# Side-chain replacements in a minibinder against a GlcG/HbpS family protein

The target is a bacterial heme-binding protein of the GlcG/HbpS family.

Target sequence: MTLTLNDADRIADGCIAKARELGLQPLTVVILDAGAHYLVLKREDGAGFLRHQMAHAKAFGALGFGKGTRFFAEQSARNPQVVANMIAAIDGELFPSPGGVLVLDAEGRVAGAIGVSGDLGDRDEAAALGGIEAAGFAAATGGSA

Starting binder sequence: DEEHIRRVIDWLRKLIRFAKSFDDEEKKAAAEAAEAALEKAAKIKDPTEKMEELQKISEKLMEALGMLPVPLR

Folding the sequences together gives this model.
Amino acid sequence: MTLTLNDADRIADGCIAKARELGLQPLTVVILDAGAHYLVLKREDGAGFLRHQMAHAKAFGALGFGKGTRFFAEQSARNPQVVANMIAAIDGELFPSPGGVLVLDAEGRVAGAIGVSGDLGDRDEAAALGGIEAAGFAAATGGSA
Amino acid sequence: DEEHIRRVIDWLRKLIRFAKSFDDEEKKAAAEAAEAALEKAAKIKDPTEKMEELQKISEKLMEALGMLPVPLR
Repeated sequence: MTLTLNDADRIADGCIAKARELGLQPLTVVILDAGAHYLVLKREDGAGFLRHQMAHAKAFGALGFGKGTRFFAEQSARNPQVVANMIAAIDGELFPSPGGVLVLDAEGRVAGAIGVSGDLGDRDEAAALGGIEAAGFAAATGGSA
Repeated sequence: DEEHIRRVIDWLRKLIRFAKSFDDEEKKAAAEAAEAALEKAAKIKDPTEKMEELQKISEKLMEALGMLPVPLR
């Protein structure tokens, strides 16, 4: 299945609510469906004007590779040169920090992705996970744990 | 509309060229295998099936480039 607009609104609102609970810097949230169509872009007041590009790259890259962006953050720690060159080879359409998370349906299929930017990657991811859980979906961060 | 699939195919072609750029016979062999697999995947008509195959190709290529495999969940 693929995310609907209604699903994406609930996930984005939950993400922002989690961010306010955790006291994060203002976030920008992008949610794409399984076909990489925009469903939601929300920029909190005060968020940087380029954060939507970073948020999109996190969501889009996660969909394209089928892996949440934490996978690439972990690989950067081990193979920074290879990961940087790979990203350059694909014209920067992947942002290798946590905060790009696959949204999974009840059968474990990819229904879409969320991308979050504005704070540290770990915190962006925590807000994304909060939104996904609150909306009743499962998440794949791409992390080894 | 399959624009995201065309974008992923383009990514794979660029990654194949990147893998071939190493003076490393295992990486070159992986790139050639990925190229052959890409040719087959491009003929798949179902967009969901095609995307899944493209993602499998990218995973194998990333493994050959030294990235550790992590299961999708």

All structures and effects on binding described here are computed predictions, not measurements.

## 1. H4F/E59D/L72K

Against the starting design, H4F/E59D/L72K has the predicted binding advantage. In binder helix 1, His4 lies against target Gly35 and Ala36. Phe4 gives up a hydrogen bond to the Gly35 backbone but also reaches target Phe60, Leu63 and Gly64, a nonpolar patch suited to its ring. Binder Asp59, in helix 3, keeps the salt bridge to target Lys67, while loop position 72 goes from marginal contact to nothing steady. Phe4 is a plausible source of the gain, though it is not isolated here. This design becomes the reference.

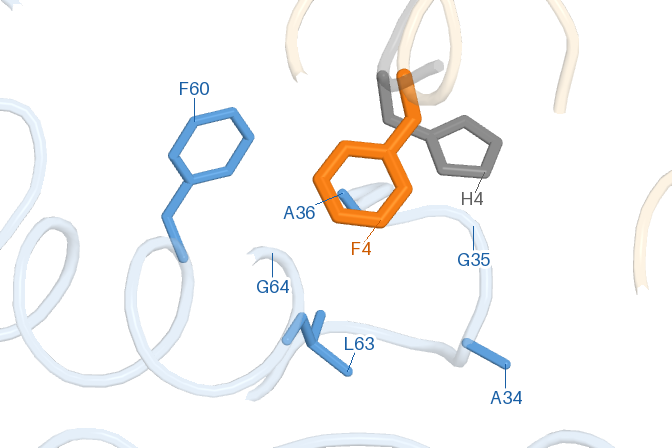
H4F near target Gly35, Ala36, Phe60, Leu63 and Gly64, with the old side chain gray, the new one orange and target residues blue. Dashes in these pictures mark polar contacts in a single prediction; the text follows the consensus of the predictions, so the two can differ.

## 2. W11F/M62V

The model suggests that W11F/M62V lowers affinity. In binder helix 1, Phe11 keeps target Gly64, Phe65 and Ile90 but loses Trp11's contact with Phe60 and hydrogen bond to Glu93. In helix 3, Val62 touches target Phe65 and Phe71, whereas Met62 reaches Phe65, Lys67, Phe72 and Met86. Valine may be too short, but the two effects cannot be separated. The reference stands.

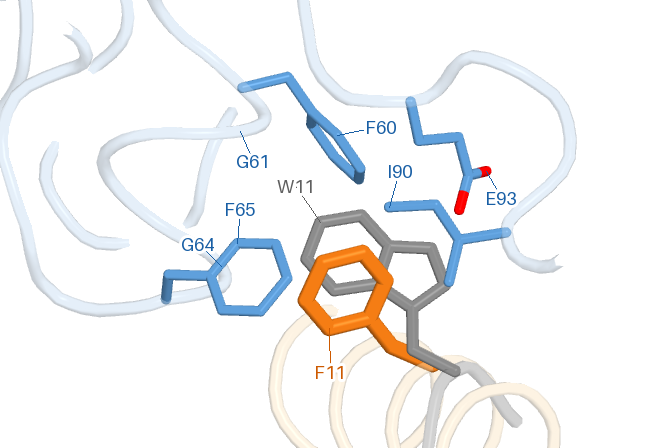
W11F beside target Phe60, Gly64, Phe65, Ile90 and Glu93.

## 3. K14F/M62Y

K14F/M62Y is a large predicted setback for binding and is dropped. The binder cannot be placed reliably, so the new contacts are unknown. Removing Lys14 from helix 1 eliminates its salt bridge to target Asp91, and Tyr62 may be too bulky or polar for the site that Met62 fills.

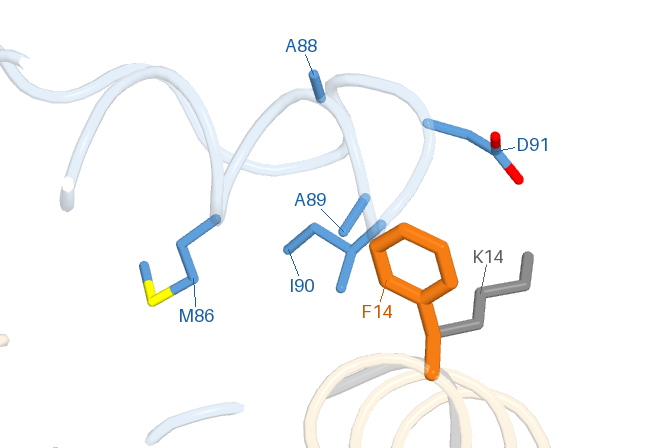
K14F, with the variant laid onto the earlier pose, near target Ala89, Ile90 and Asp91.

## 4. L65F/L68Y

L65F/L68Y probably makes no real difference to predicted affinity. Phe65 in binder helix 3 rests on target Val82, which leucine only grazes. In the following loop, Tyr68 loses the backbone hydrogen bond from Leu68 to target Gln75 and makes only faint contacts. These changes may offset each other, and neither is retained.

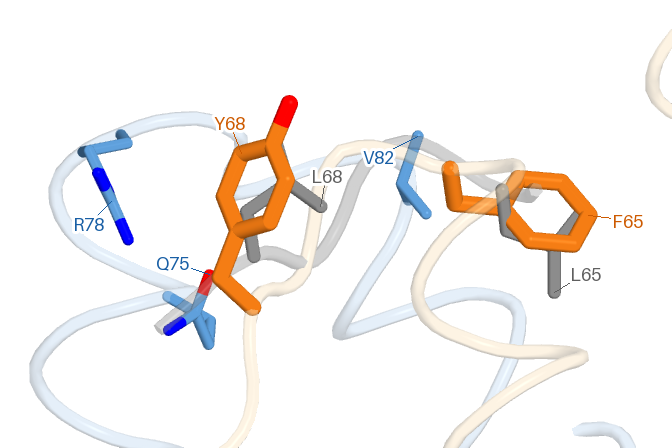
L65F and L68Y with target Gln75, Arg78 and Val82.

## 5. F4H/G66Y

Between F4H/G66Y and the reference, predicted binding favors the reference. Binder His4 keeps target Gly35 and Ala36 but withdraws from Phe60, Leu63 and Gly64. In the binder loop, Tyr66 merely preserves glycine's backbone hydrogen bond to target Asn79. The result fits a preference for phenylalanine at position 4, although Tyr66 may contribute.

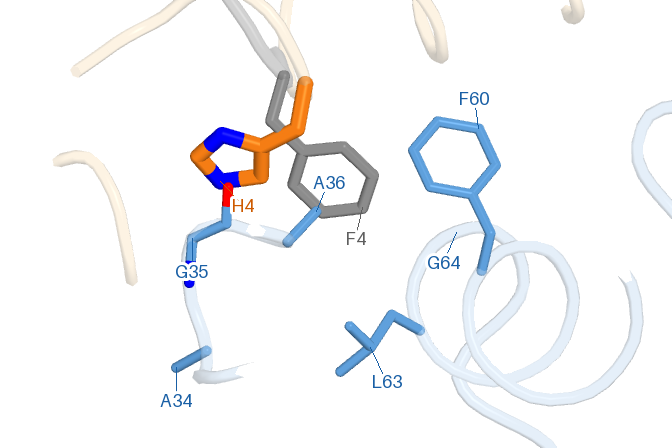
F4H beside target Gly35, Ala36, Phe60, Leu63 and Gly64.

## 6. W11M

The model suggests that W11M leaves affinity about where it was. Binder Met11 retains target Gly64, Phe65 and Ile90, while losing Phe60 and the hydrogen bond to Glu93. The indole and its polar contact therefore appear dispensable, provided the nonpolar packing remains. The reference keeps Trp11.

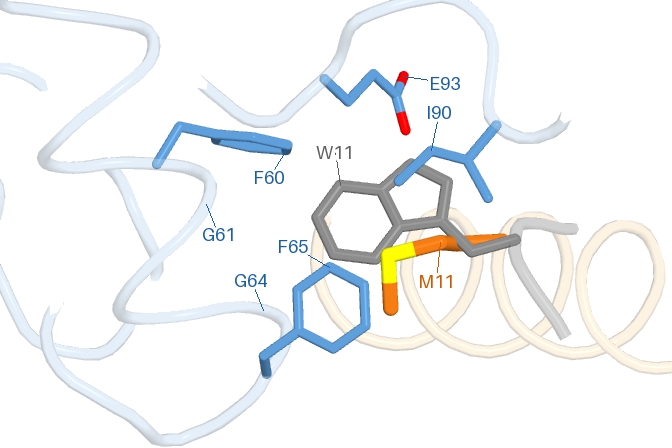
W11M among target Phe60, Gly64, Phe65, Ile90 and Glu93.

## 7. F4Y

Introduced into this binder, F4Y is a predicted setback for binding and is discarded. Tyr4 keeps all of phenylalanine's packing partners and adds hydrogen bonds to the backbone of target Phe60 and Gly64. The contacts do not explain the loss; one possibility is that burying the hydroxyl costs more than these bonds return.

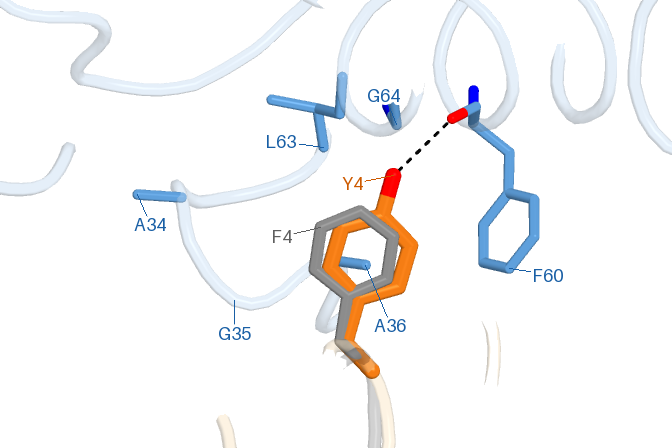
F4Y with target Gly35, Ala36, Phe60, Leu63 and Gly64.

## 8. V8I/K14E/L15F

V8I/K14E/L15F, all in binder helix 1, probably means a loss in predicted affinity. Ile8 makes firmer contact with target Gly64 than valine does. However, Glu14 replaces the salt bridge to target Asp91 with a like charge, and Phe15 keeps target Met86 but loses leucine's contacts with Phe65 and Ile90. Either could account for the decline, and the reference is unchanged.

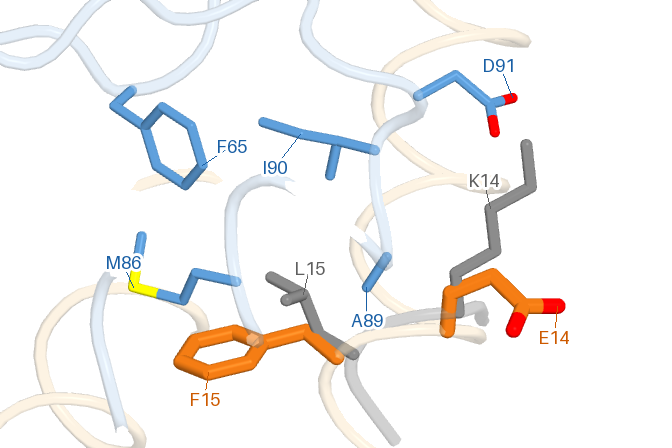
L15F and K14E near target Phe65, Met86, Ala89, Ile90 and Asp91.

## 9. M67T

Comparing M67T with the reference, the predicted binding advantage stays with the reference. Met67 extends from the binder loop onto target Gln75, Val83 and Met86, whereas Thr67 makes no lasting contact. A short, polar side chain apparently cannot reach this largely nonpolar surface.

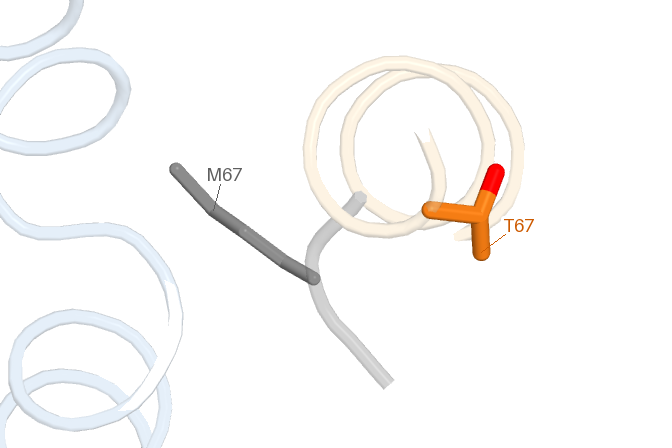
M67T, with the old binder laid onto the new pose and no target residue close enough to draw.

## 10. W11M/M62L

The model suggests that W11M/M62L raises affinity. Binder Met11 packs against target Phe65 and Ile90, giving up tryptophan's other contacts. Leu62 keeps target Phe65 and Phe72 but leaves Lys67 and Met86. Because W11M alone is neutral, the gain points to Leu62, by itself or together with Met11. Leucine may fit these aromatic rings with less loss of flexibility than methionine. This design becomes the reference.

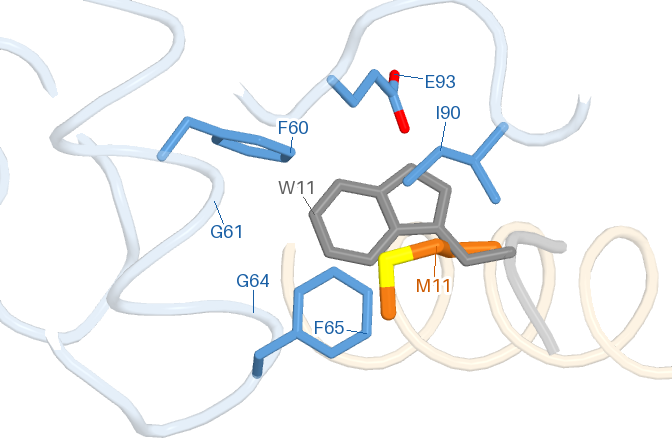
W11M near target Phe60, Gly64, Phe65, Ile90 and Glu93.

## 11. D59E/M67Y

D59E/M67Y is a large setback for predicted binding and is not kept. Binder Glu59 preserves the salt bridge to target Lys67, and binder Tyr67 touches the same target residues as methionine: Phe71, Gln75, Val83 and Met86. Binder Gln55 loses its hydrogen bond to the target Phe65 backbone, but the contacts hardly explain so large a decline.

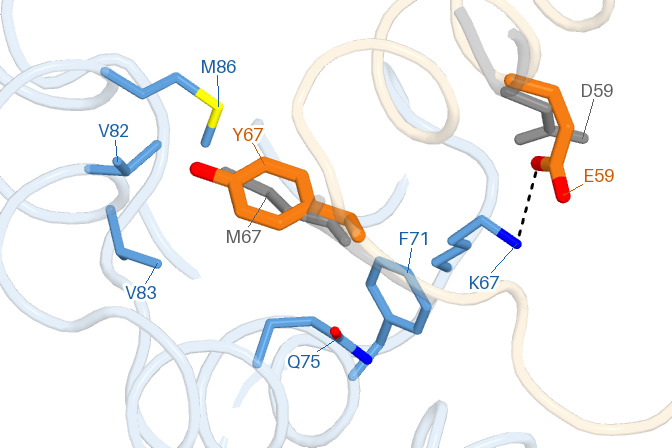
M67Y and D59E with target Lys67, Phe71, Gln75, Val83 and Met86.

## 12. V8W

V8W probably brings a large loss in predicted affinity. Binder Val8 only brushes target Gly64, while Trp8 presses against it and hydrogen-bonds to its backbone. The added contacts do not account for the outcome, though the indole may crowd a closely spaced part of the interface. Val8 stays.

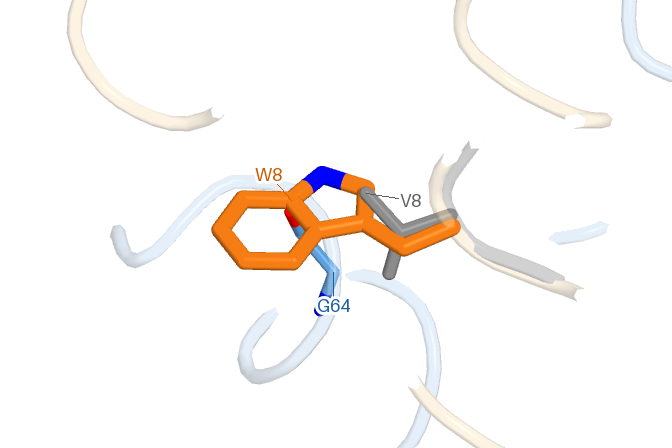
V8W next to target Gly64.

## 13. R7Y/D59P

Set against R7Y/D59P, the reference has a large predicted binding advantage. Tyr7 in binder helix 1 keeps arginine's packing on target Phe60 but loses the salt bridge to Glu93. Binder Pro59 touches target Lys67 without pairing with its charge, and may also distort helix 3. These costs cannot be apportioned, and neither replacement is kept.

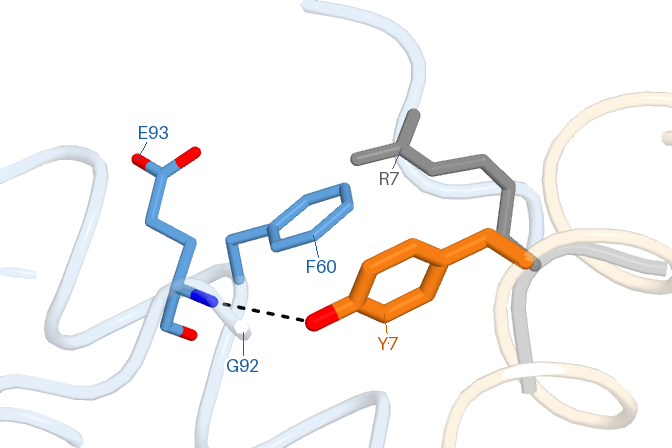
R7Y near target Phe60, Gly92 and Glu93.

## 14. V70S

The model suggests that V70S leaves affinity essentially unchanged. Val70 in the binder loop only skims target Glu74, Arg78 and Ser144, and Ser70 has no persistent partner. This peripheral side chain seems to contribute little. The reference retains valine.

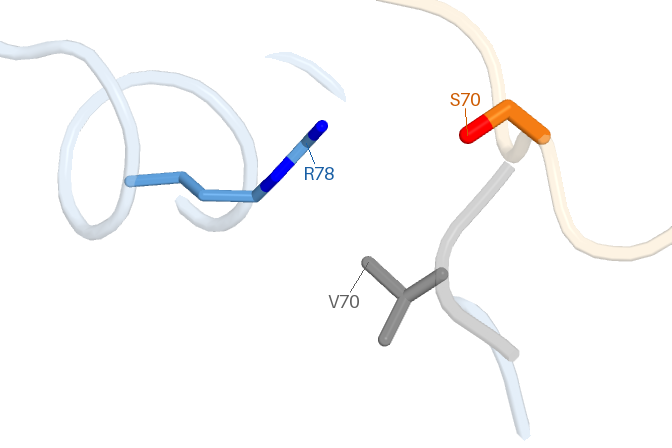
V70S near target Arg78, with the old binder laid onto the new pose.

## 15. F4Q

In this binder, F4Q is a large predicted setback for binding. Gln4 touches only target Gly35, abandoning Ala36, Phe60, Leu63 and Gly64, and binder Arg7 loses its salt bridge to target Glu93. Together with the histidine and tyrosine results, this suggests that the site prefers a wholly nonpolar ring. Phe4 stays.

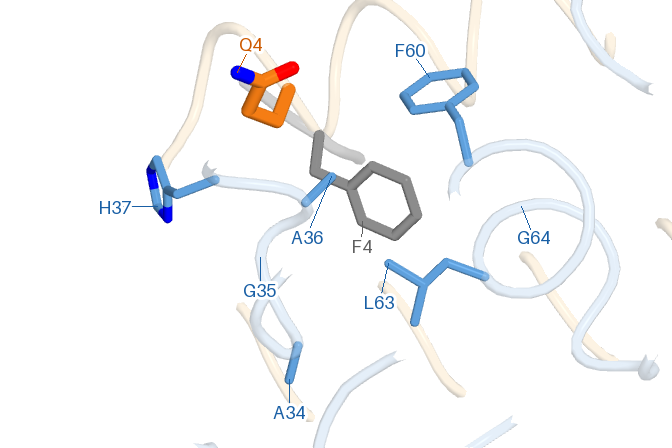
F4Q with target Gly35, Ala36, Phe60, Leu63 and Gly64.

## 16. F18D/L62W/G66K

F18D/L62W/G66K probably causes a large loss in predicted affinity, and no dependable bound structure emerges. Asp18 puts a charge where Phe18 of binder helix 1 covers target Asn85, Met86 and Ala89. Trp62 may overfill leucine's site, and Lys66 adds bulk where glycine lies near target Gln75 and Asn79. Any of these could be responsible, and all are dropped.

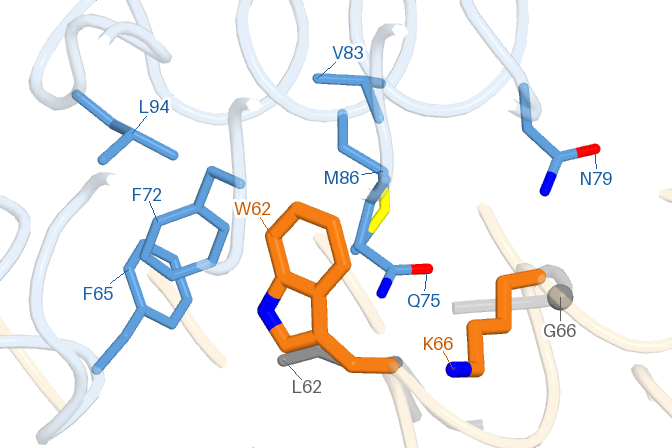
L62W and G66K near target Phe65, Phe72, Gln75, Asn79 and Met86.

## 17. S58A

For S58A versus the reference, the predicted binding advantage goes to the variant. Ser58 in binder helix 3 scarcely meets target Phe65, whereas Ala58 packs against it. Binder Leu15 and Met51 gain contacts with target Ile90 and Gly64, respectively, and the hydrogen bond from binder Gln55 shifts from the target Phe65 backbone to that of Leu63. Alanine plausibly suits both the aromatic neighbor and the helix better than serine. The replacement is retained.

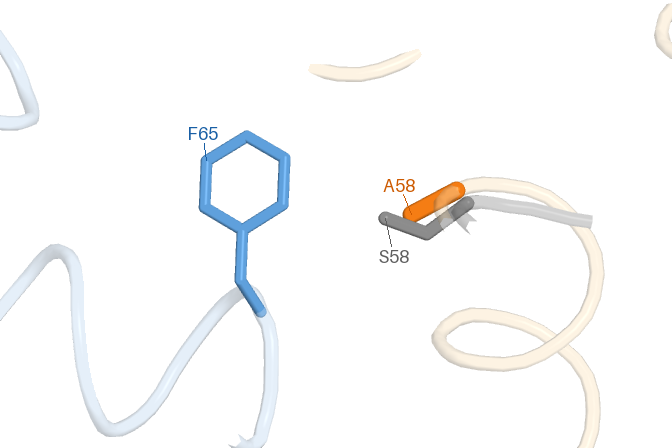
S58A beside target Phe65.

## Final design and target preferences

The best design combines H4F/W11M/S58A/E59D/M62L/L72K. Its interface is confidently modelled, and its predicted binding is far better than that of the starting design.

Final binder sequence: DEEFIRRVIDMLRKLIRFAKSFDDEEKKAAAEAAEAALEKAAKIKDPTEKMEELQKIADKLLEALGMLPVPKR

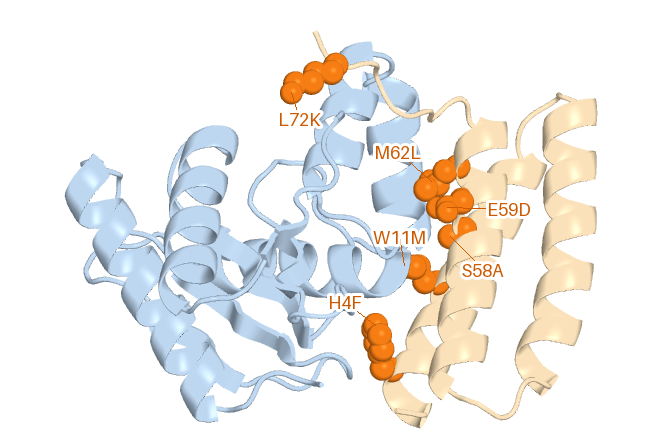
The final complex, with the target pale blue, the binder pale orange and side chains that differ from the start shown as orange spheres.

The predictions favor closely fitting nonpolar side chains. Binder position 4 does best with phenylalanine against target Gly35, Ala36, Phe60, Leu63 and Gly64. Target Phe65 is surrounded by binder Met11, Ala58 and Leu62, while binder Leu15, Phe18 and Met67 cover the surface around target Met86. The favored designs also keep salt bridges from binder Arg7, Lys14 and Asp59 to target Glu93, Asp91 and Lys67, respectively.

The predictions disfavor polar groups at binder position 4, tryptophan at 8 and a short polar residue at 67. Large aromatics at 62 and removal of the salt bridges also accompany losses, though only in combined replacements. Additional hydrogen bonds do not ensure better predicted binding when they come with extra bulk or a buried polar group.